Interviewer: How does the starting design, a 70-residue minibinder, sit on bacterial NADH-ubiquinone oxidoreductase chain F?

Target sequence: MFSVSGHVVKPANFEVSMGMPFKELLELAGGMRDGAKLKAVIPGGSSTPVLTAEVAMGMTMDYDGIDKAGSMLGAGSVIVMDESTCMVEALTRLAHFYYDESCGQCTPCREGTGWLYRVLKRIMDGKGKADDINLLLGVQDKIQGNTICALGDAAAMPVESFIRCFREEFEYYIEHGKSMVKG

Starting binder: SRREADGEIVREQFRRAGASPATLREARRIARLPSDEAALRALRRLARREGSVAAMQARINWQFMLWLDQ

Predicted structure:
Amino acid sequence: MFSVSGHVVKPANFEVSMGMPFKELLELAGGMRDGAKLKAVIPGGSSTPVLTAEVAMGMTMDYDGIDKAGSMLGAGSVIVMDESTCMVEALTRLAHFYYDESCGQCTPCREGTGWLYRVLKRIMDGKGKADDINLLLGVQDKIQGNTICALGDAAAMPVESFIRCFREEFEYYIEHGKSMVKG
Amino acid sequence: SRREADGEIVREQFRRAGASPATLREARRIARLPSDEAALRALRRLARREGSVAAMQARINWQFMLWLDQ
């Protein structure tokens, strides 16, 4: 079973065979909303690596197919984003949610999620610095594998993949103080 | 409605995370609340009942889905 949500016509749970092409799963969800163009897909829920549209349209919905595409099956909660999505804003939202959920029992998790959110918020506020991308990558690297629970890894993994797949948007935001997508 | 559809998706995620029947009933109630703000407030309280990482993940997914719906 895969869940499909986000910028699709018919978000729902779908009972489908493992190995179905992502393209067909998207069609079961009614396709992209209002004729929008696919930009990004998170195939295993918000804690798994994001994929570009090109990569997602070529993958199959099974463990090996998603792994080869560079992500993870996870909970099978497919989140679909169209070209109206600012990836800097999306990542900032996720970082905020993970920071809010941190229980505070593990210093790397609590402080790390706080740093991720604060740096992203600074970029969003137009006060980003040239070294902020390297700072984000360094902080997420320090979190992964160093927390008591999986929340830290879940918070860190989107940071790496969002920056890797959509680096230009982060660079633009830092340089110009505004979204490349939303102005 | 999209919020009801998102709610059914997340309720299934809670079920797979081993959430109690009480939590599943509460998730369904939350999905039918009259506003996104009411649903988000109730969702934050729901997390306190279920401490598993999978339940926290479902909660974060729901918040992100609601944001994307706007």
């Amino acid at each position: 079973m895969f869940s499909v949500s986000g910028h699709v016509v018919k978000p729902a749970n779908f009972e489908v065979s493992m190995g179905m092409p992502f393209k067909e799963l998207l069609e079961l969800a009614g396709g992209m909303r209002d004729g929008a163009k696919l930009k990004a897909v998170i195939p295993g829920g918000s804690s798994t690596p994001v994929l570009t549209a090109e990569v997602a349209m070529g993958m199959t919905m099974d463990y090996d197919g998603i792994d080869k595409a560079g992500s993870m099956l996870g909970a099978g909660s497919v989140i679909v984003m169209d070209e109206s999505t600012c990836m800097v804003e999306a990542l900032t939202r996720l970082a905020h949610f993970y920071y809010d959920e941190s229980c505070g029992q593990c210093t790397p998790c609590r402080e790390g999620t706080g740093w991720l959110y604060r740096v992203l918020k600074r970029i969003m506020d137009g006060k980003g610095k040239a070294d902020d991308i390297n700072l984000l990558l360094g902080v997420q690297d320090k979190i992964q594998g160093n927390t008591i629970c999986a929340l830290g890894d879940a918070a860190a993994m989107p940071v790496e993949s969002f920056i890797r797949c959509f680096r230009e948007e982060f660079e633009y935001y830092i340089e110009h103080g505004k979204s490349m997508v939303k102005g | 409605s999209r919020r009801e559809a998102d709610g059914e998706i997340v309720r299934e995620q809670f079920r797979r995370a081993g959430a109690s029947p009480a939590t599943l009933r509460e998730a369904r109630r939350i999905a039918r609340l009259p506003s996104d703000e009411a649903a988000l407030r109730a969702l934050r309280r729901l997390a306190r009942r279920e401490g598993s990482v999978a339940a926290m993940q479902a909660r974060i997914n729901w918040q992100f889905m609601l944001w994307l719906d706007q």

Designer: Helix 1 lies along the target's N-terminal strands and loops, around Pro11. Helix 4 runs past the target's Ser46 loop and covers a largely hydrophobic patch around Phe97. Every structure and binding outcome here is computed rather than measured.

Interviewer: Binder Phe64 nestles among target Ile79, Met81, Ala90, Leu94 and Phe97. Would F64Y make the binder better?

Designer: Probably not; predicted binding looks unchanged. Tyrosine touches the same five residues, so the ring seems to do the work, and the hydroxyl adds nothing evident.

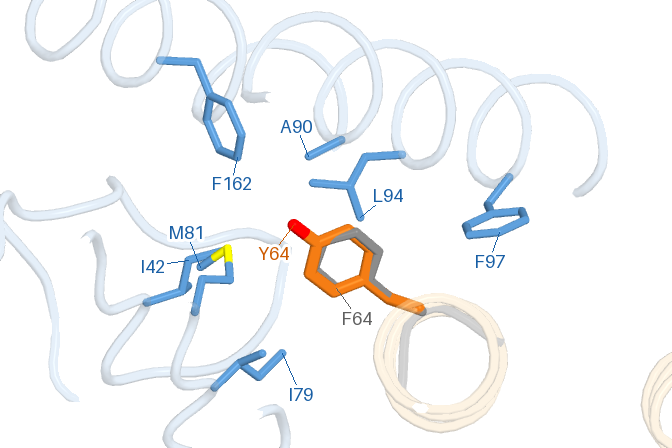
F64Y among target Ile79, Met81, Ala90, Leu94 and Phe97, with the old side chain gray, the new one orange and target residues blue. Each close-up shows one of several predicted models, with close polar atoms joined by dashes; a bond that most other predictions lack is treated as absent in the text.

Interviewer: Binder Ala5, in helix 1, rests on target Pro11. What does A5V do?

Designer: It leaves predicted binding unchanged. Valine still meets only Pro11, so its extra bulk apparently finds little to grip.

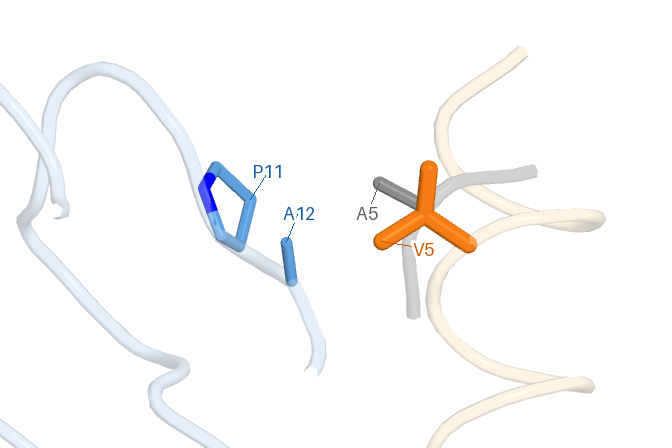
A5V beside target Pro11 and Ala12.

Interviewer: Binder Gln63, in helix 4, leans on target Phe97. Would Q63M mature affinity?

Designer: No, predicted affinity stays flat. Methionine, also flexible and unbranched, keeps that contact, although binder Phe64 loses its own with Phe97.

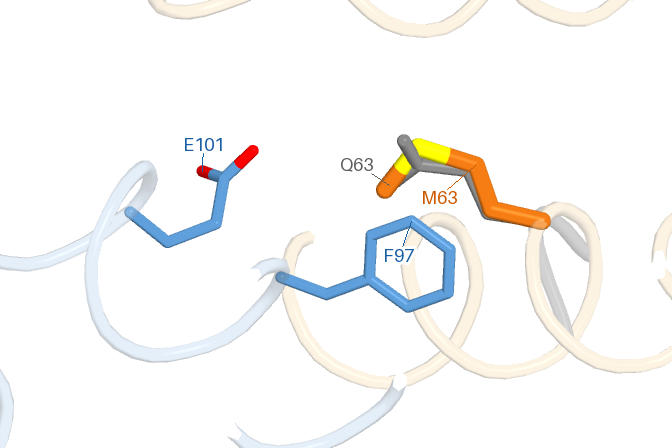
Q63M near target Phe97 and Glu101.

Interviewer: Binder Ile60 touches target Phe97, Tyr98 and Glu101, and binder Met65 touches target Ser5. What is your verdict on I60N+M65K?

Designer: Neutral in the prediction. Asn60 retains only Phe97, and Lys65 still reaches Ser5. A salt bridge to target Glu101 passes from binder Arg59 to Arg44, so losses and gains may cancel.

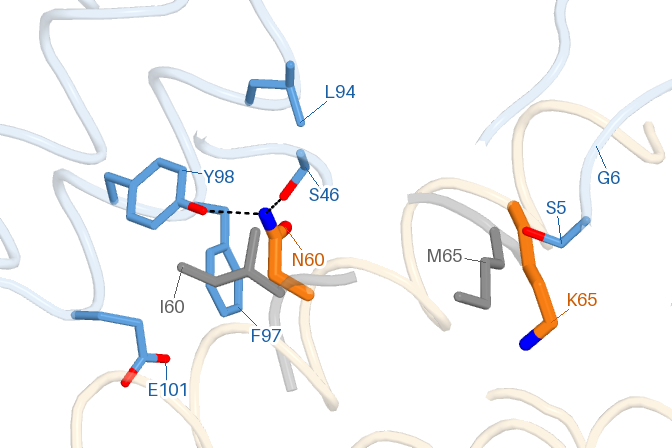
I60N+M65K with target Ser5, Phe97, Tyr98 and Glu101.

Interviewer: Binder Ala17 in helix 1 and Ala27 in helix 2 have no lasting target contact. Would A17G+A27V help?

Designer: Probably, yes; predicted binding is far better, and this candidate becomes the baseline. Neither new residue touches the target, but binder Met56 now meets target Glu101 and Leu151. It does that with F64Y too, so I suspect an effect on the binder's own fold. This pair alone cannot show which replacement matters.

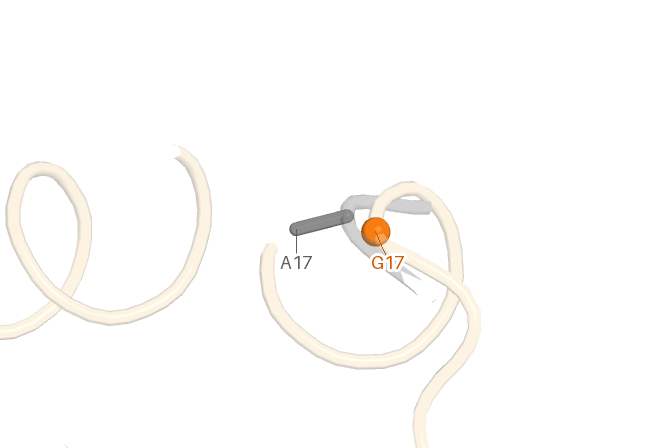
A17G, with no target residue close enough to draw.

Interviewer: In this baseline, binder Gln57 hydrogen-bonds to target Tyr98. Explain what Q57M does.

Designer: Modelled binding holds level, so Gln57 stays. Methionine lies against target Tyr98 and Ala154, and that nonpolar contact may offset the lost bond.

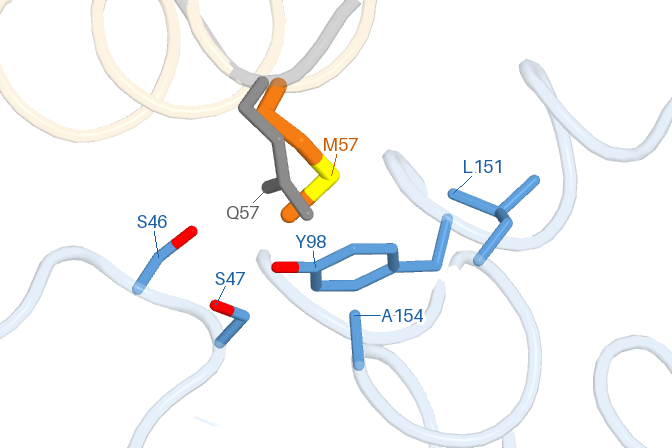
Q57M near target Tyr98, Leu151 and Ala154.

Interviewer: Binder Asn61 hydrogen-bonds to the backbone and side chain of target Ser46. Is N61D an affinity-maturing change?

Designer: Yes, predicted affinity rises, and Asp61 joins the baseline. It keeps both bonds and fits more snugly against Ser46. A carboxylate is a strong hydrogen-bond acceptor, which probably suits a loop offering backbone NH and hydroxyl groups.

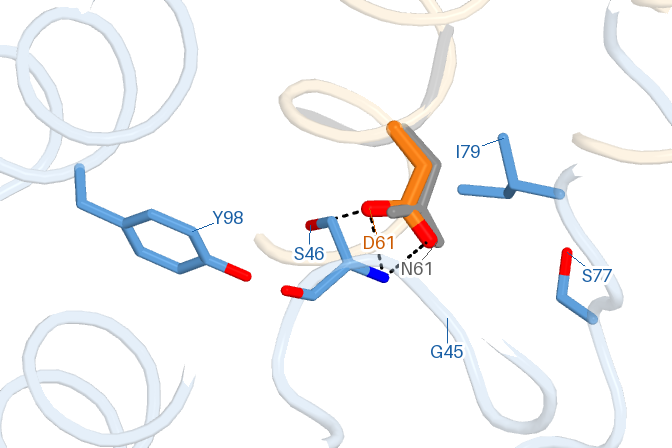
N61D beside target Gly45, Ser46 and Ser77.

Interviewer: Binder Arg2 bonds to the backbone of target Gly6 and Val8 and touches Pro11, while binder Asp61 holds target Ser46. How do you judge R2L+D61H?

Designer: Unfavourable; expected binding goes down. Leu2 touches target Pro11 and Arg33, and His61 meets target Ser77 and Ile79. Both positions lose their hydrogen bonds, and either loss could be responsible.

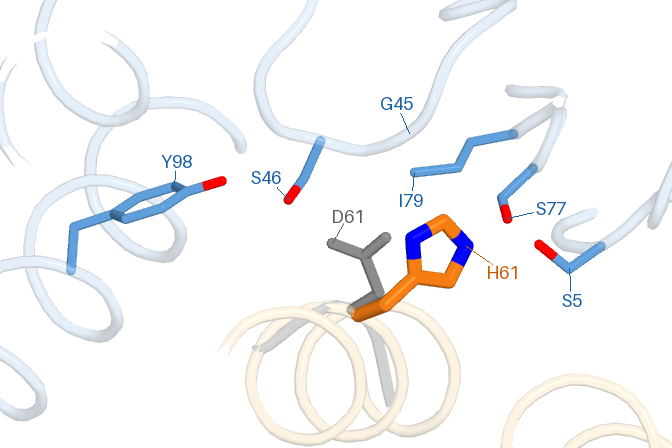
D61H near target Ser46, Ser77 and Ile79.

Interviewer: Binder Gly17 makes no steady target contact. Would going back with G17A improve things?

Designer: Probably not; the prediction is worse. Alanine makes no contact either, and binder Arg16 loses a bond to the backbone of target Met1. This isolates a contribution from Gly17, perhaps because glycine allows a better turn at the end of helix 1. Val27's share remains uncertain.

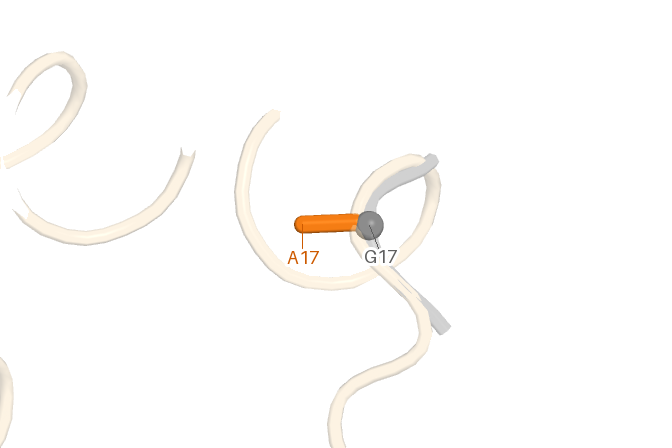
G17A, with no target residue within drawing range.

Interviewer: With binder Asp61 on target Ser46 and binder Gln63 on target Phe97, what does D61A+Q63H do?

Designer: It impairs predicted binding. His63 keeps Phe97, but Ala61 loses touch with the target. Losing the Ser46 bonds is a plausible cause, though histidine may share the blame.

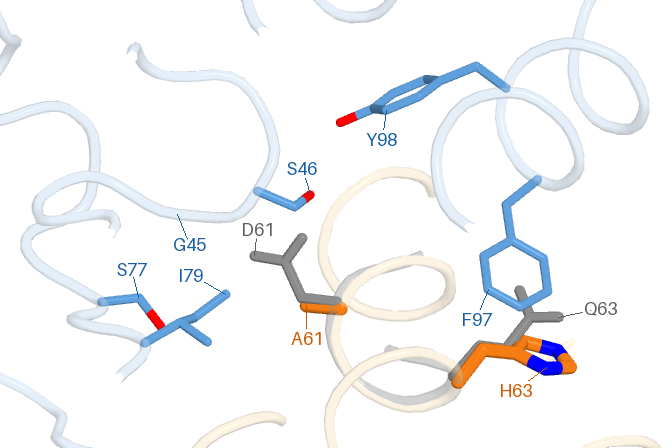
D61A+Q63H with target Ser46, Phe97 and Tyr98.

Interviewer: Binder Glu8 bonds through its backbone to target Asn13. Does E8R mature affinity?

Designer: No, it erodes predicted affinity. The bond survives, so the contacts don't explain it. Reversing the charge might unsettle the already arginine-rich binder.

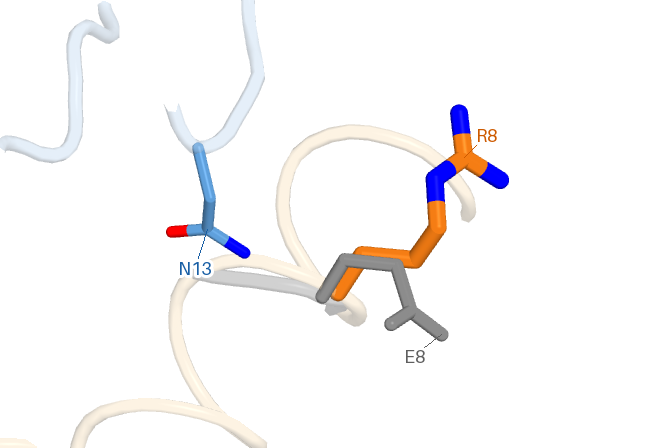
E8R beside target Asn13.

Interviewer: Back to binder Gln63, against target Phe97. What verdict does Q63L get?

Designer: Strongly unfavourable; predicted binding falls a long way. Leucine still touches Phe97, while binder Gln57 loses target Tyr98 and binder Leu68 loses target Gly6. Since methionine is tolerated in the starting design, leucine's branched shape may be the trouble, though the baselines differ.

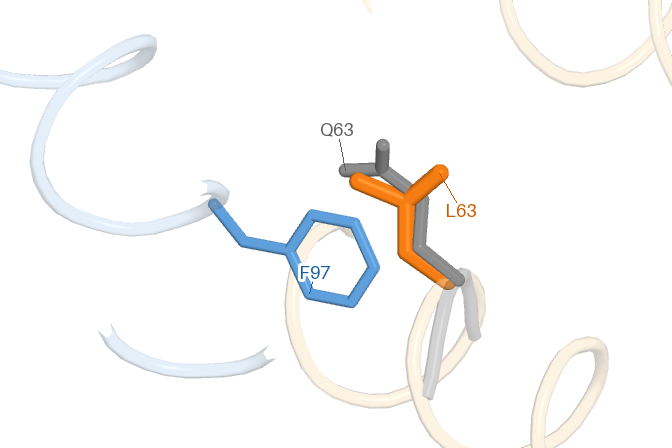
Q63L beside target Phe97.

Interviewer: Binder Glu12 lies against target Met1 and Asn13. Would E12F be an improvement?

Designer: Probably not; it looks far worse in the model. Phenylalanine keeps both neighbours, but binder Arg16 loses its Met1 bond and binder Arg2 ends up near the like-charged target Arg33. The bulky ring may disturb how helix 1 sits on this polar edge.

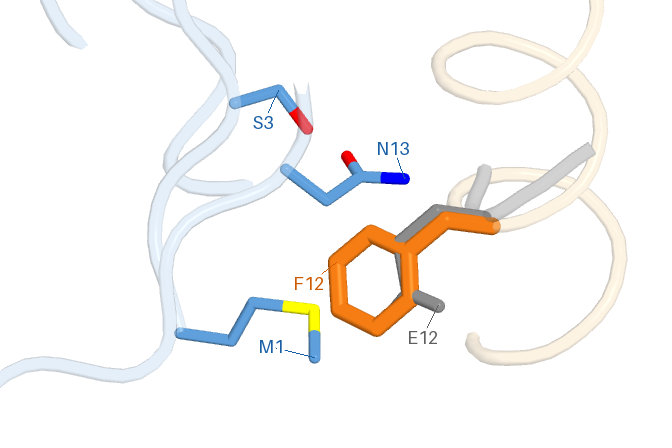
E12F near target Met1, Ser3 and Asn13.

Interviewer: Binder Arg2 holds target Gly6, Val8 and Pro11, and binder Gln63 touches target Phe97. Explain the effect of R2P+Q63K.

Designer: Predicted binding weakens. Lys63 keeps Phe97 and adds a salt bridge to target Glu101, but Pro2 has no lasting contact. Losing arginine's backbone bonds may outweigh the new bridge, though the two effects aren't separated.

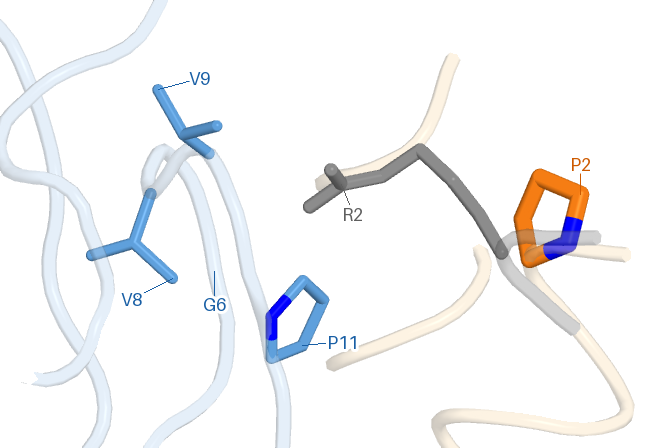
R2P beside target Gly6, Val8, Val9 and Pro11.

Interviewer: Binder Arg59 forms salt bridges with target Asp100 and Glu101. Would R59N count as affinity maturation?

Designer: No, computed affinity is about the same, so Arg59 stays. Asparagine hydrogen-bonds to Glu101, and binder Arg44, in helix 3, gains a salt bridge to it, which probably compensates.

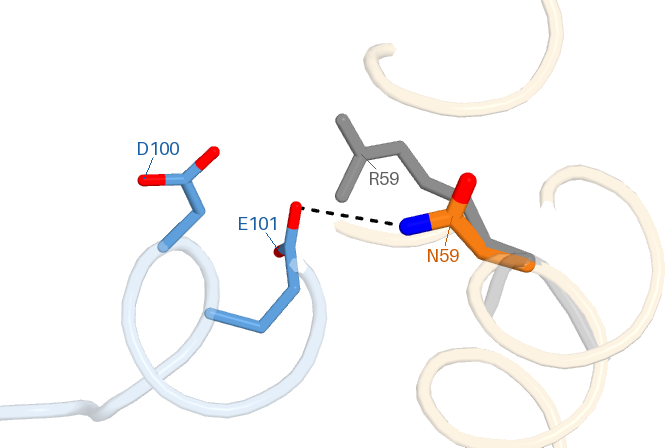
R59N near target Asp100 and Glu101.

Interviewer: Binder Trp62, in helix 4, has no steady contact with the target. Your verdict on W62F?

Designer: Favourable; predicted binding goes up, making this the baseline. Phenylalanine doesn't engage the target either. Binder Trp67 gains a hydrogen bond to target Glu89, but that also appears in two poorer candidates. The smaller ring may simply fit better within the binder.

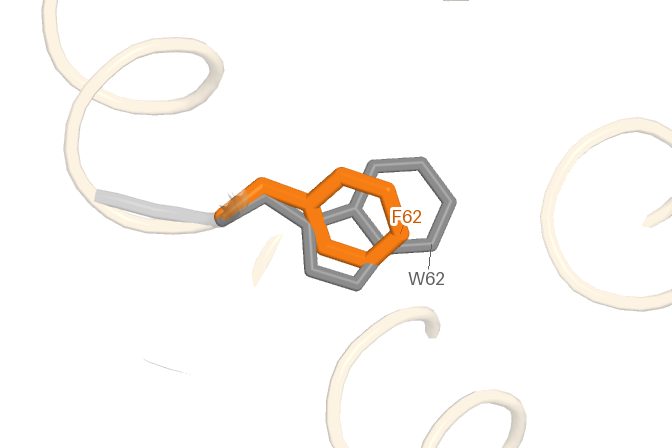
W62F, with no target residue near enough to show.

Interviewer: Which design is best overall?

Designer: The one carrying A17G+A27V+N61D+W62F. It is predicted to bind far better than the start, with a confidently modelled interface.

Final binder: SRREADGEIVREQFRRGGASPATLREVRRIARLPSDEAALRALRRLARREGSVAAMQARIDFQFMLWLDQ

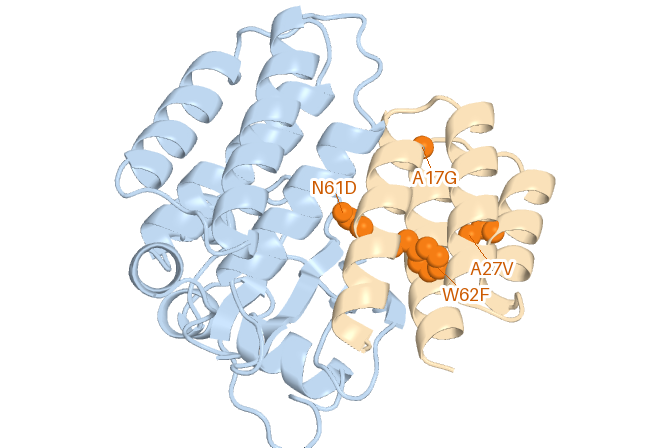
The final complex, with the target pale blue, the binder pale orange and side chains that differ from the start as orange spheres.

Interviewer: What does this target want from a binder?

Designer: The predictions favor a hydrophobic face on helix 4: an aromatic ring at 64 in the patch around target Leu94 and Phe97, flanked by binder Ile60, Trp67 and Leu68. They favor a small hydrogen-bond acceptor at 61 for target Ser46, with aspartate the best of those tried. Binder Arg44 and Arg59 pair with target Asp100 and Glu101, though Arg59 is replaceable.

On helix 1, they favor keeping Arg2 for the target's backbone, Ile9 against its strands, and glutamates at 8 and 12. Away from the interface, Gly17 and Phe62 help, with Val27 carried along. Avoid leucine at 63, phenylalanine at 12 and arginine at 8, and be wary of giving up the hydrogen bonds at 2 and 61. No replacement that puts a more hydrophobic side chain directly against the target improves predicted binding here.